# Substitutions in a helical minibinder against TsaE

A phenylalanine on a helix of the target marks this binding site, with greasy side chains beside it and charged ones around the rim. The target is the tRNA threonylcarbamoyladenosine biosynthesis protein TsaE from Candidatus Uhrbacteria, or possibly one domain of it.

Target sequence: MKKRIVSHSERETFAFAKAFAKTLRGGTVVGLIGDLGSGKTTFVRGLARALGIRESVRSPTFTLMHVHRIRNSKLGFRVLIHVDAYRLRNERELEEIGIGEFLGKPDTVVLIEWADRVRGVLQKTKKIRRLHFFHETDPQKRRIEET

The starting design is a 72-residue minibinder that meets the site with two helices.

Starting sequence: EDDLEDELEDLEIKLEILYRLSRGASRYGRKLRRAGKSDPAARRRLRRLRKRRLRDIRRLKREIDRLERARR

Folding the sequences together gives this model.
């Protein structure tokens, strides 16, 4: 899978998300890092679609997290927990909500937007994948890099 | 019918996850207390979160019950 793309459209970001989904395994924590409008939520919608999530997906900025059932039984995990750390003061708030019960668990993938706000949680997790989202000079372009 | 069963399974999984989150939050609170690191602000946040989750759990249970009655 490519570690870096430049996306010109929602369709291209969805294609990258679909390819990313094929490499995803239960117990993984995916950190999304980038500014507002950099394509993180578009990527999450594409990923949700690829994972067989039927409901509309929006960033849980005010509610902190959403739980989504994975309907594709061939993937080996059954739950996506979507967290938005934008409003968190510190990473202890993630531990306070009980997210630790899901980190590294094979039935679950945890997806964290604004993951740079909770670096300590990411460092404690063995199966970590980080995606960085950048604006480009062209307002229609986004650059997505896995590190 | 199939849509009803799918919705029930979705709600039941969400309910299971809320229970797991609640257990995780409780365990973290006890860990802090045993380590002498529990402060009043953290205790208030955990209490508020517990109340919110209990409301959400009750709401999900009512919706599940409603859908189960509609299935019959």
């Amino acid at each position: 899978m490519k570690k870096r793309i430049v996306s010109h459209s929602e369709r291209e970001t969805f294609a990258f998300a679909k390819a990313f989904a094929k490499t995803l395994r239960g117990g993984t924590v995916v950190g999304l890092i980038g500014d507002l409008g950099s394509g993180k939520t578009t990527f999450v919608r594409g990923l949700a679609r690829a994972l067989g999530i039927r409901e509309s997906v929006r960033s849980p900025t005010f509610t902190l997290m959403h739980v989504h059932r994975i309907r594709n039984s061939k993937l080996g995990f059954r739950v996506l927990i979507h967290v938005d750390a934008y409003r968190l003061r510190n990473e202890r708030e993630l531990e306070e909500i009980g997210i630790g019960e899901f980190l590294g668990k094979p039935d679950t993938v945890v997806l964290i937007e604004w993951a740079d706000r909770v670096r300590g949680v990411l460092q404690k997790t063995k199966k970590i994948r980080r995606l960085h989202f950048f604006h480009e000079t062209d307002p229609q372009k986004r650059r997505i890099e896995e590190t | 019918e199939d849509d009803l069963e799918d919705e029930l399974e979705d709600l039941e999984i969400k309910l299971e996850i809320l229970y797991r989150l609640s257990r995780g939050a409780s365990r973290y609170g006890r860990k802090l207390r045993r380590a002498g690191k529990s402060d009043p602000a953290a205790r208030r946040r955990l209490r508020r979160l517990r109340k919110r989750r209990l409301r959400d759990i009750r709401r999900l249970k009512r919706e599940i019950d409603r859908l189960e009655r509609a299935r019959r």

All structures and effects at the interface here are computed predictions, not measurements. Each round makes a substitution in the parent, the best design so far, and is judged against it.

## Round 1

Does proline in place of Tyr28 harm binding, help it or leave it alone?

Binding is predicted to worsen greatly. In the parent, this first-helix tyrosine hydrogen-bonds to the target's Arg92 and rests against Glu95 and Glu96. The variant cannot be placed reliably. Proline removes the ring and hydroxyl and may also kink the helix, so either could be responsible.

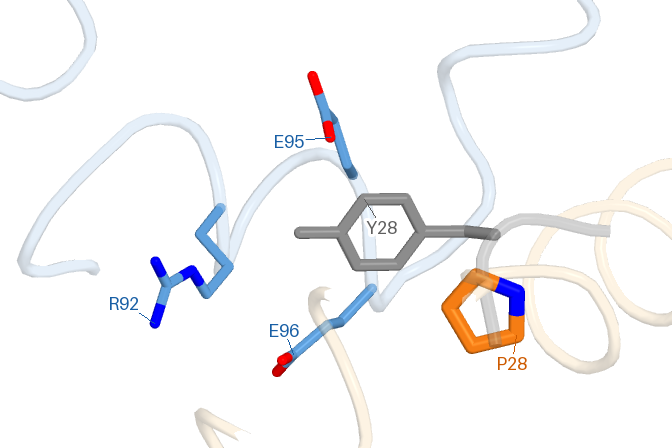
Proline (orange) in place of Tyr28 (gray), with the target's Arg92, Glu95 and Glu96 (blue). Each close-up shows one of several predicted models, with close polar atoms joined by dashes; the text counts only contacts that most of the models share.

## Round 2

Would leucine in place of Arg27 be a gain or a loss?

Neither, by prediction, so the parent stays. The first-helix salt bridge to the target's Glu101 gives way to a glancing contact, and the binder's Lys31 comes near the target's like-charged Lys124. The bridge appears dispensable, as solvent-exposed ones often are.

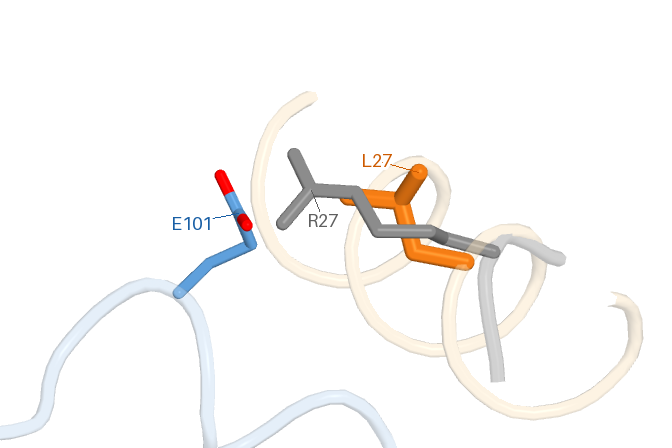
Leucine in place of Arg27, with the target's Glu101.

## Round 3

Glycine in place of Leu49: keep or toss?

Toss; predicted binding is far worse. Leu49, on the second helix, lies against the target's Ile97, and the glycine variant finds no dependable binding position. Glycine probably uncovers that hydrophobic side chain while loosening the helix.

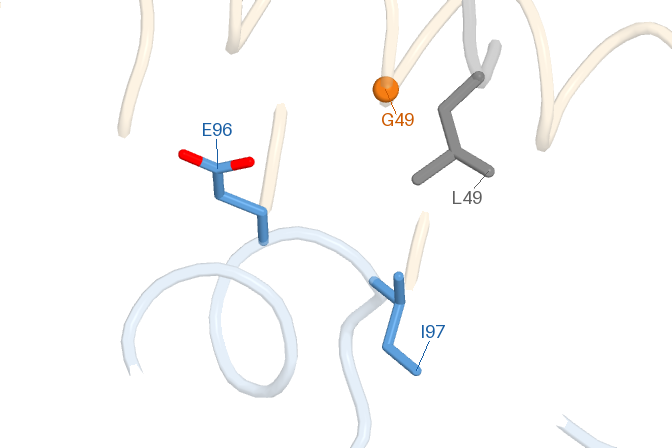
Glycine in place of Leu49, overlaid on the parent's pose, with the target's Glu96 and Ile97.

## Round 4

How does phenylalanine in place of Arg20 affect the bound state?

The modelled complex is strongly destabilised. Arg20, on the first helix, leans on the target's Phe102 and forms a salt bridge with Asp107, despite the nearby positive Arg78. The variant's placement is uncertain. An aromatic ring might suit Phe102, but it cannot replace the charge pairing.

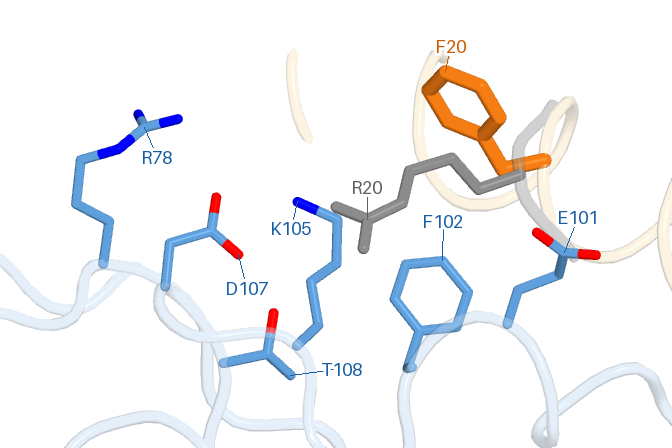
Phenylalanine in place of Arg20, with target residues including Arg78, Phe102 and Asp107.

## Round 5

Should glutamate in place of Gly24 be expected to change binding?

Yes, predicted binding becomes much worse. This first-helix glycine just brushes the target's Gly98 and Glu101, and the variant yields no trustworthy complex. Glutamate likely crowds a close approach while bringing negative charge toward Glu101.

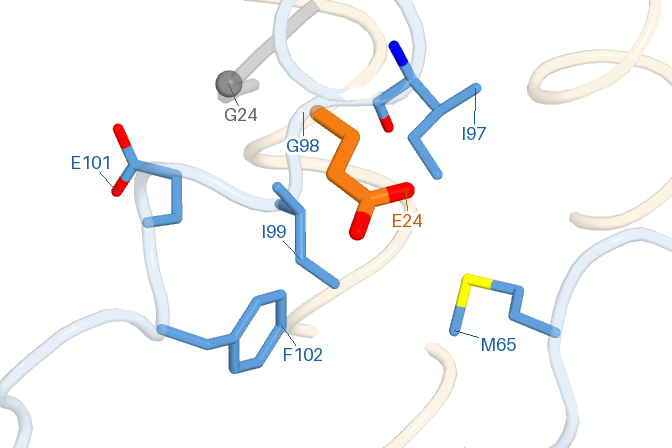
Glutamate in place of Gly24, overlaid on the parent's pose, with target residues including Gly98, Glu101 and Phe102.

## Round 6

Is threonine in place of Glu9 a gain or a loss?

Neither; predicted binding hardly moves, and the parent stands. Threonine, early in the first helix, still touches the target's strand residue Arg69 but loses the salt bridge. The binder's Asp6 also pairs with Arg69, which may make Glu9 redundant. An unfavorable approach of the binder's Asp10 to the target's Glu55 disappears too.

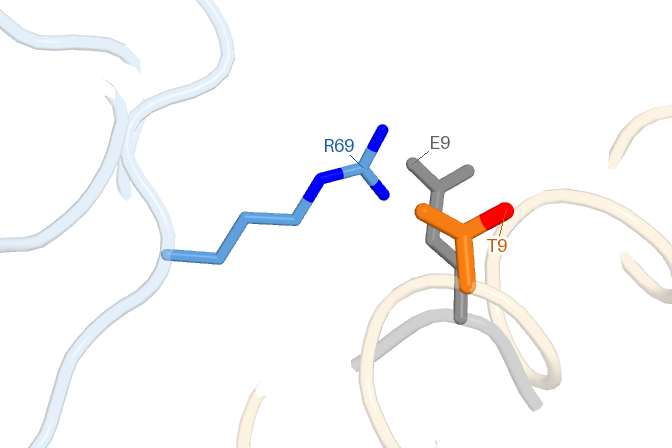
Threonine in place of Glu9, with the target's Arg69.

## Round 7

Is leucine in place of Ala25 one to keep or to toss?

Toss; binding is predicted to worsen. The first-helix alanine grazes the target's Glu96, Ile97 and Gly98, whereas leucine grazes only Glu96. The larger side chain gains no packing, which suggests there is no pocket here for it to fill.

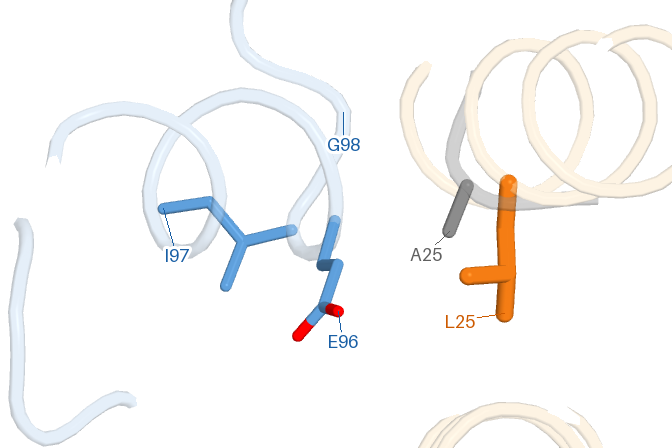
Leucine in place of Ala25, with the target's Glu96, Ile97 and Gly98.

## Round 8

What does serine in place of Arg20 do to the bound state?

It is predicted to destabilise it. Serine still touches the target's Phe102, and the binder's Leu21 gains contact with the target's Ile99, but the salt bridge to Asp107 is gone. That bridge seems worth more than relief from the repulsion of the target's Arg78.

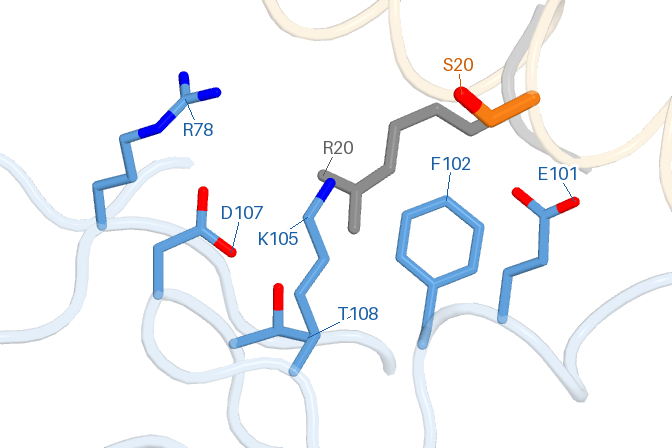
Serine in place of Arg20, with target residues including Arg78, Phe102 and Asp107.

## Round 9

Does histidine in place of Leu21 help binding, hurt it or make no difference?

It is predicted to hurt badly. Leu21, midway along the first helix, nestles among the target's Met65, Gly98 and Phe102. With histidine, no reliable arrangement emerges. A flat, polar ring is probably a poor match for this greasy hollow.

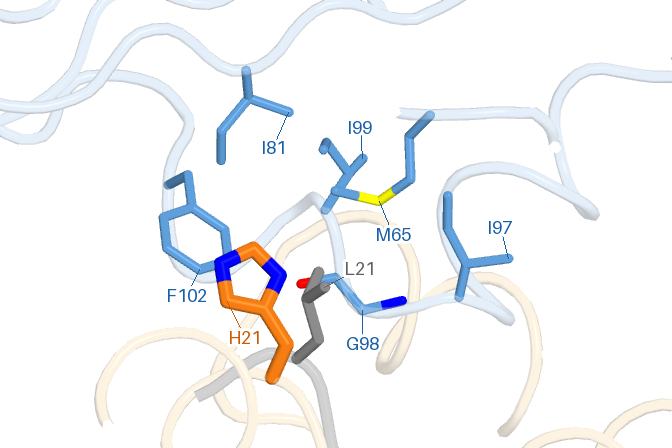
Histidine in place of Leu21, overlaid on the parent's pose, with target residues including Met65, Gly98 and Phe102.

## Round 10

Would proline in place of Lys14 count as a gain or a loss?

A large predicted loss. The lysine lies against Val67 on a target strand, while the variant has no credible placement. Besides shortening the side chain, proline removes a backbone hydrogen-bond donor and likely distorts the first helix.

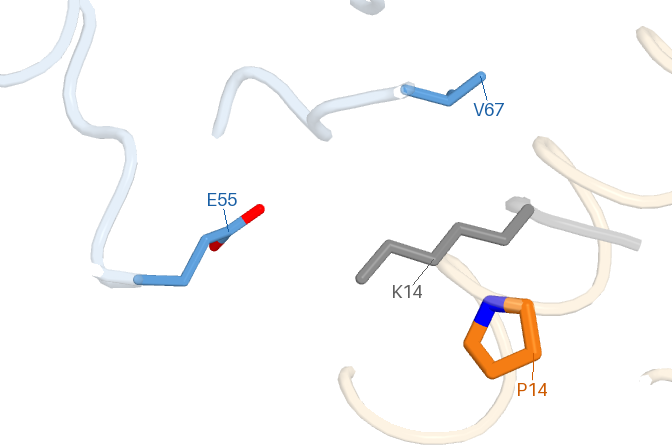
Proline in place of Lys14, overlaid on the parent's pose, with the target's Glu55 and Val67.

## Round 11

Glutamate in place of Arg53: keep or toss?

Toss; modelled binding worsens. Arg53 reaches from the second helix to cover the target's Ile97 and hydrogen-bond to its backbone. Glutamate holds no lasting contact, although the binder's Ala25 settles against Ile97. It is shorter and cannot donate to a backbone carbonyl, which plausibly explains the loss.

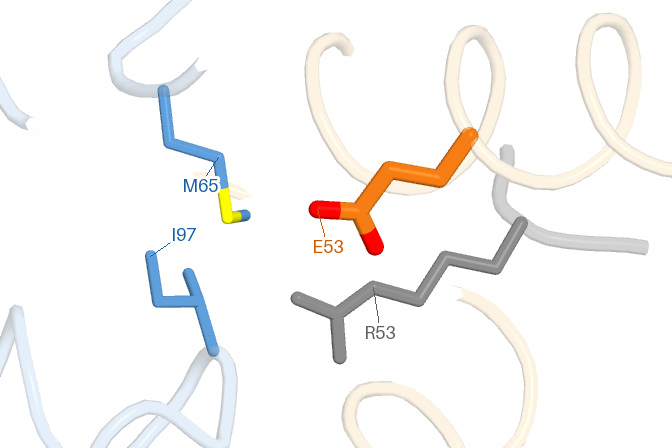
Glutamate in place of Arg53, with the target's Met65 and Ile97.

## Round 12

How does the bound state respond to lysine in place of Glu16?

It is sharply destabilised in the prediction. Glu16, on the first helix, forms a salt bridge with the target's loop residue Arg78, and the variant cannot be positioned with confidence. Reversing the charge presumably turns attraction into repulsion.

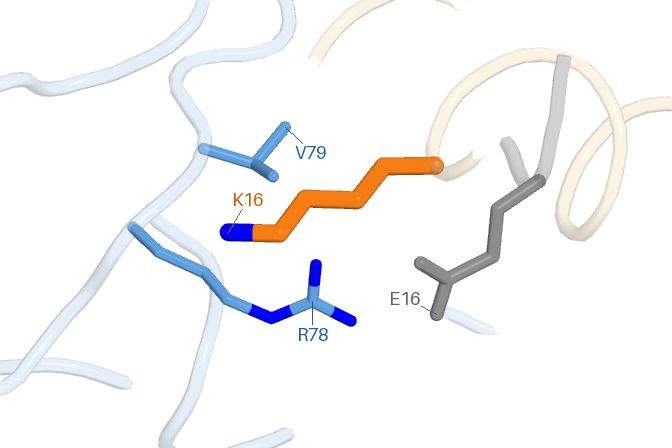
Lysine in place of Glu16, overlaid on the parent's pose, with the target's Arg78 and Val79.

## Round 13

Should threonine in place of Arg53 be expected to matter for binding?

Yes, binding is predicted to be far worse. Like glutamate, threonine loses the hydrogen bond and packing with the target's Ile97, suggesting that arginine's reach and donor groups matter. The contacts leave it unclear why threonine fares so much worse.

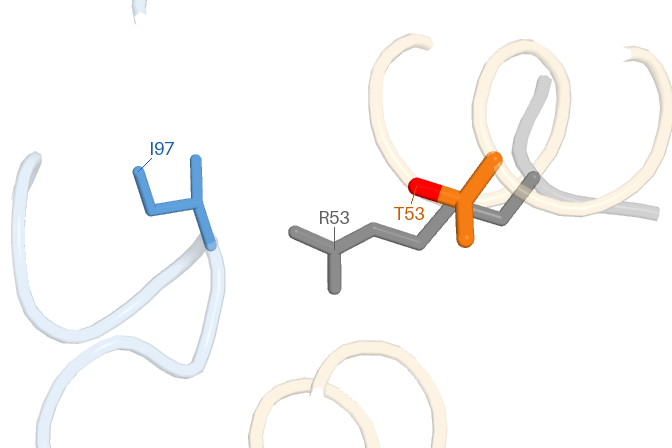
Threonine in place of Arg53, with the target's Ile97.

## Round 14

Is glutamine in place of Arg20 a gain or a loss?

A large loss, by prediction. No dependable complex replaces the arginine's contacts with the target's Phe102 and Asp107. Phenylalanine, serine and glutamine all lack positive charge, pointing to the salt bridge, though that does not explain why serine suffers least.

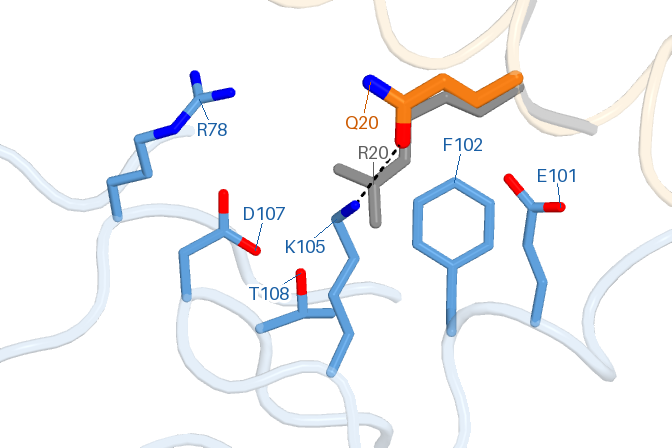
Glutamine in place of Arg20, with target residues including Arg78, Phe102 and Asp107.

## Round 15

Keep or toss glutamate in place of Ala25?

Toss; predicted binding declines. Alanine's light touch on the target's Glu96, Ile97 and Gly98 vanishes, and the binder's Leu49 and Arg53 no longer rest on Ile97. New polar contacts elsewhere, including the binder's Glu7 and Lys14 with the target's Ser56 and Ser59 respectively, do not compensate. As with leucine, a long side chain seems not to fit.

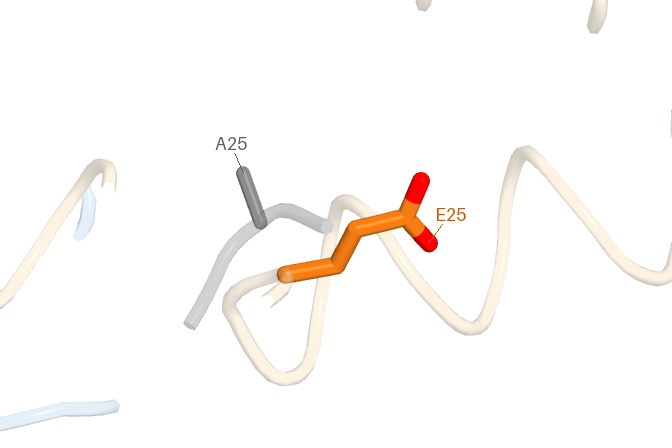
Glutamate in place of Ala25, with the parent overlaid on the new pose and no target residue near enough to draw.

## Round 16

What is the effect of isoleucine in place of Leu49 on the bound state?

It is predicted to be greatly stabilised, and this variant becomes the parent. Isoleucine keeps the contact with the target's Ile97 and adds Glu96. Farther off, the binder's Glu7 meets the target's Ser56 and Arg58, and the binder's Lys14 hydrogen-bonds to the target's Ser59. Branching nearer the backbone may seat the second helix more snugly.

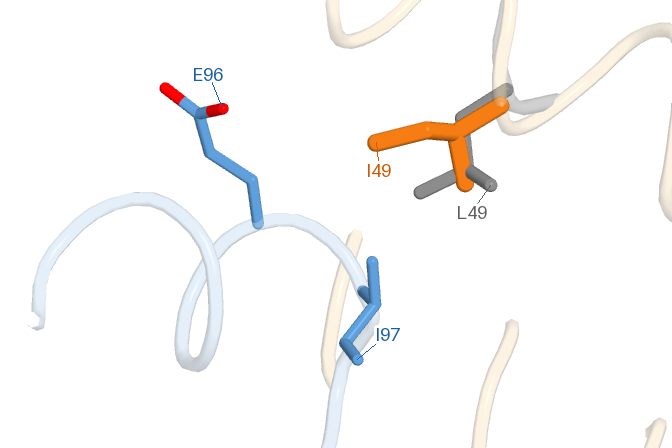
Isoleucine in place of Leu49, with the target's Glu96 and Ile97.

## Round 17

Does alanine in place of Glu16 harm binding, help it or leave it alone?

Predicted binding falls steeply. Alanine loses the salt bridge to the target's Arg78, and the binder's Glu7 and Lys14 lose their new contacts. Relieving repulsion with the target's Asp107 and gaining a hydrogen bond from the binder's Arg20 to the backbone of the target's Glu101 are not enough. Together with lysine, this suggests the negative charge itself matters.

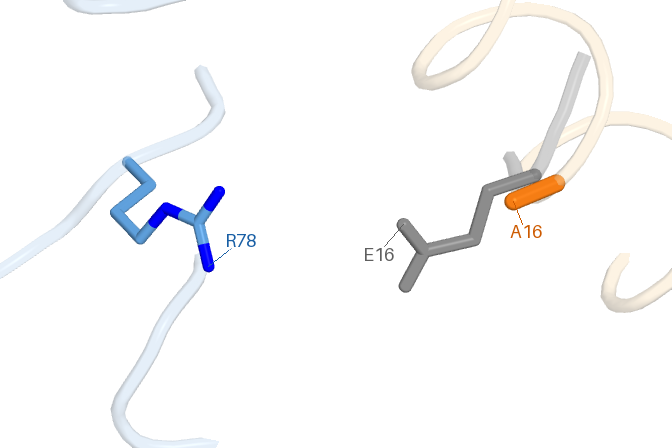
Alanine in place of Glu16, with the target's Arg78.

## Round 18

Would threonine in place of Ala25 be a gain or a loss?

Neither, in the prediction, so the parent is unchanged. Threonine trades alanine's faint contacts for a hydrogen bond to the backbone of the target's Glu96, while the binder's Arg53 stops resting on the target's Ile97. These changes may cancel. A compact residue seems tolerable where longer ones were not in the earlier parent.

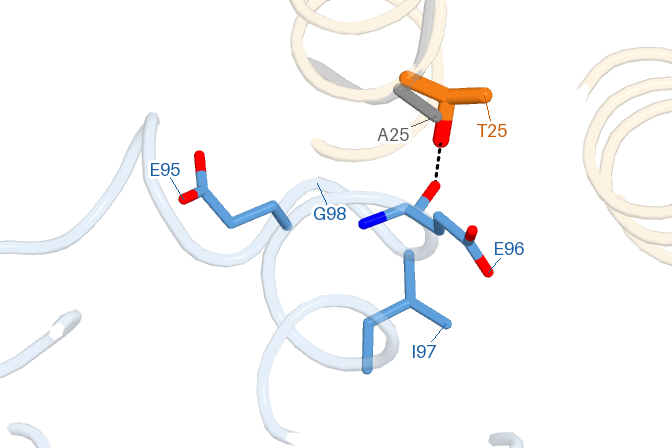
Threonine in place of Ala25, with the target's Glu95, Glu96, Ile97 and Gly98.

## Round 19

Methionine in place of Glu63: keep or toss?

Keep; predicted binding improves, making this the new parent. This second-helix position exchanges a salt bridge with the target's Arg58 for nonpolar contact with Pro60 in the same loop. The binder's Leu11 also reaches Pro60, its Leu21 reaches the target's Ile99, and its Lys14 hydrogen-bonds to the backbone of the target's Val67. Broader hydrophobic packing apparently outweighs losing that bridge and the contacts Glu7 and Lys14 gained in round 16.

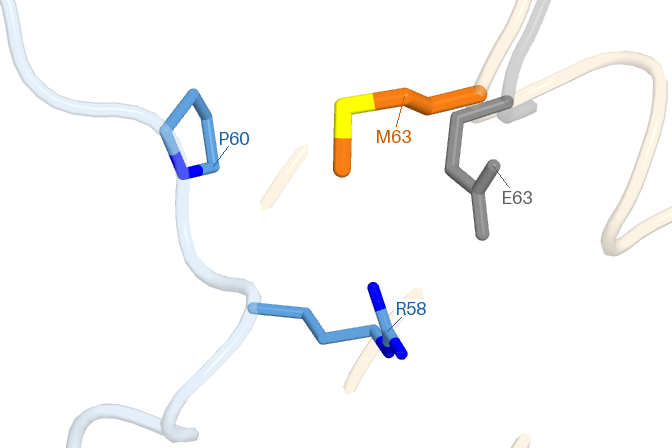
Methionine in place of Glu63, with the target's Arg58 and Pro60.

## What the target wants

The best design carries isoleucine in place of Leu49 and methionine in place of Glu63. It is predicted to bind far better than the start, with a confidently modelled interface.

Final sequence: EDDLEDELEDLEIKLEILYRLSRGASRYGRKLRRAGKSDPAARRRLRRIRKRRLRDIRRLKRMIDRLERARR

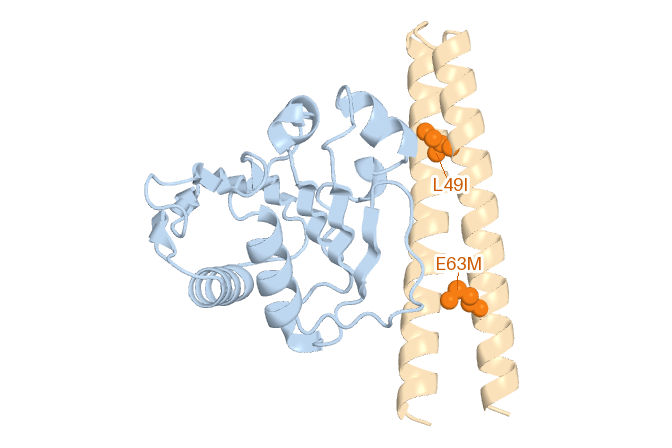
The final complex, with the target pale blue, the binder pale orange and side chains that differ from the start as orange spheres.

The predictions favor a hydrophobic center. The binder's Leu21 covers the target's Met65, Gly98, Ile99 and Phe102, alongside the binder's untested Ile17. Binder position 49 does best with isoleucine against the target's Glu96 and Ile97, and position 63 prefers methionine to glutamate beside the target's Pro60.

Around this center, they favor particular polar partners on the binder: Glu16 for the target's Arg78, Arg20 for its Asp107 and Phe102, and Arg53 for the backbone of its Ile97. The salt bridges from the binder's Glu9 and Arg27 each appear optional.

The predictions also favor staying small at binder positions 24 and 25, with glycine at the former and alanine or threonine at the latter. They argue against long side chains there, proline at 14 or 28, glycine at 49, a polar ring at 21, and removing or reversing the charges at 16, 20 and 53.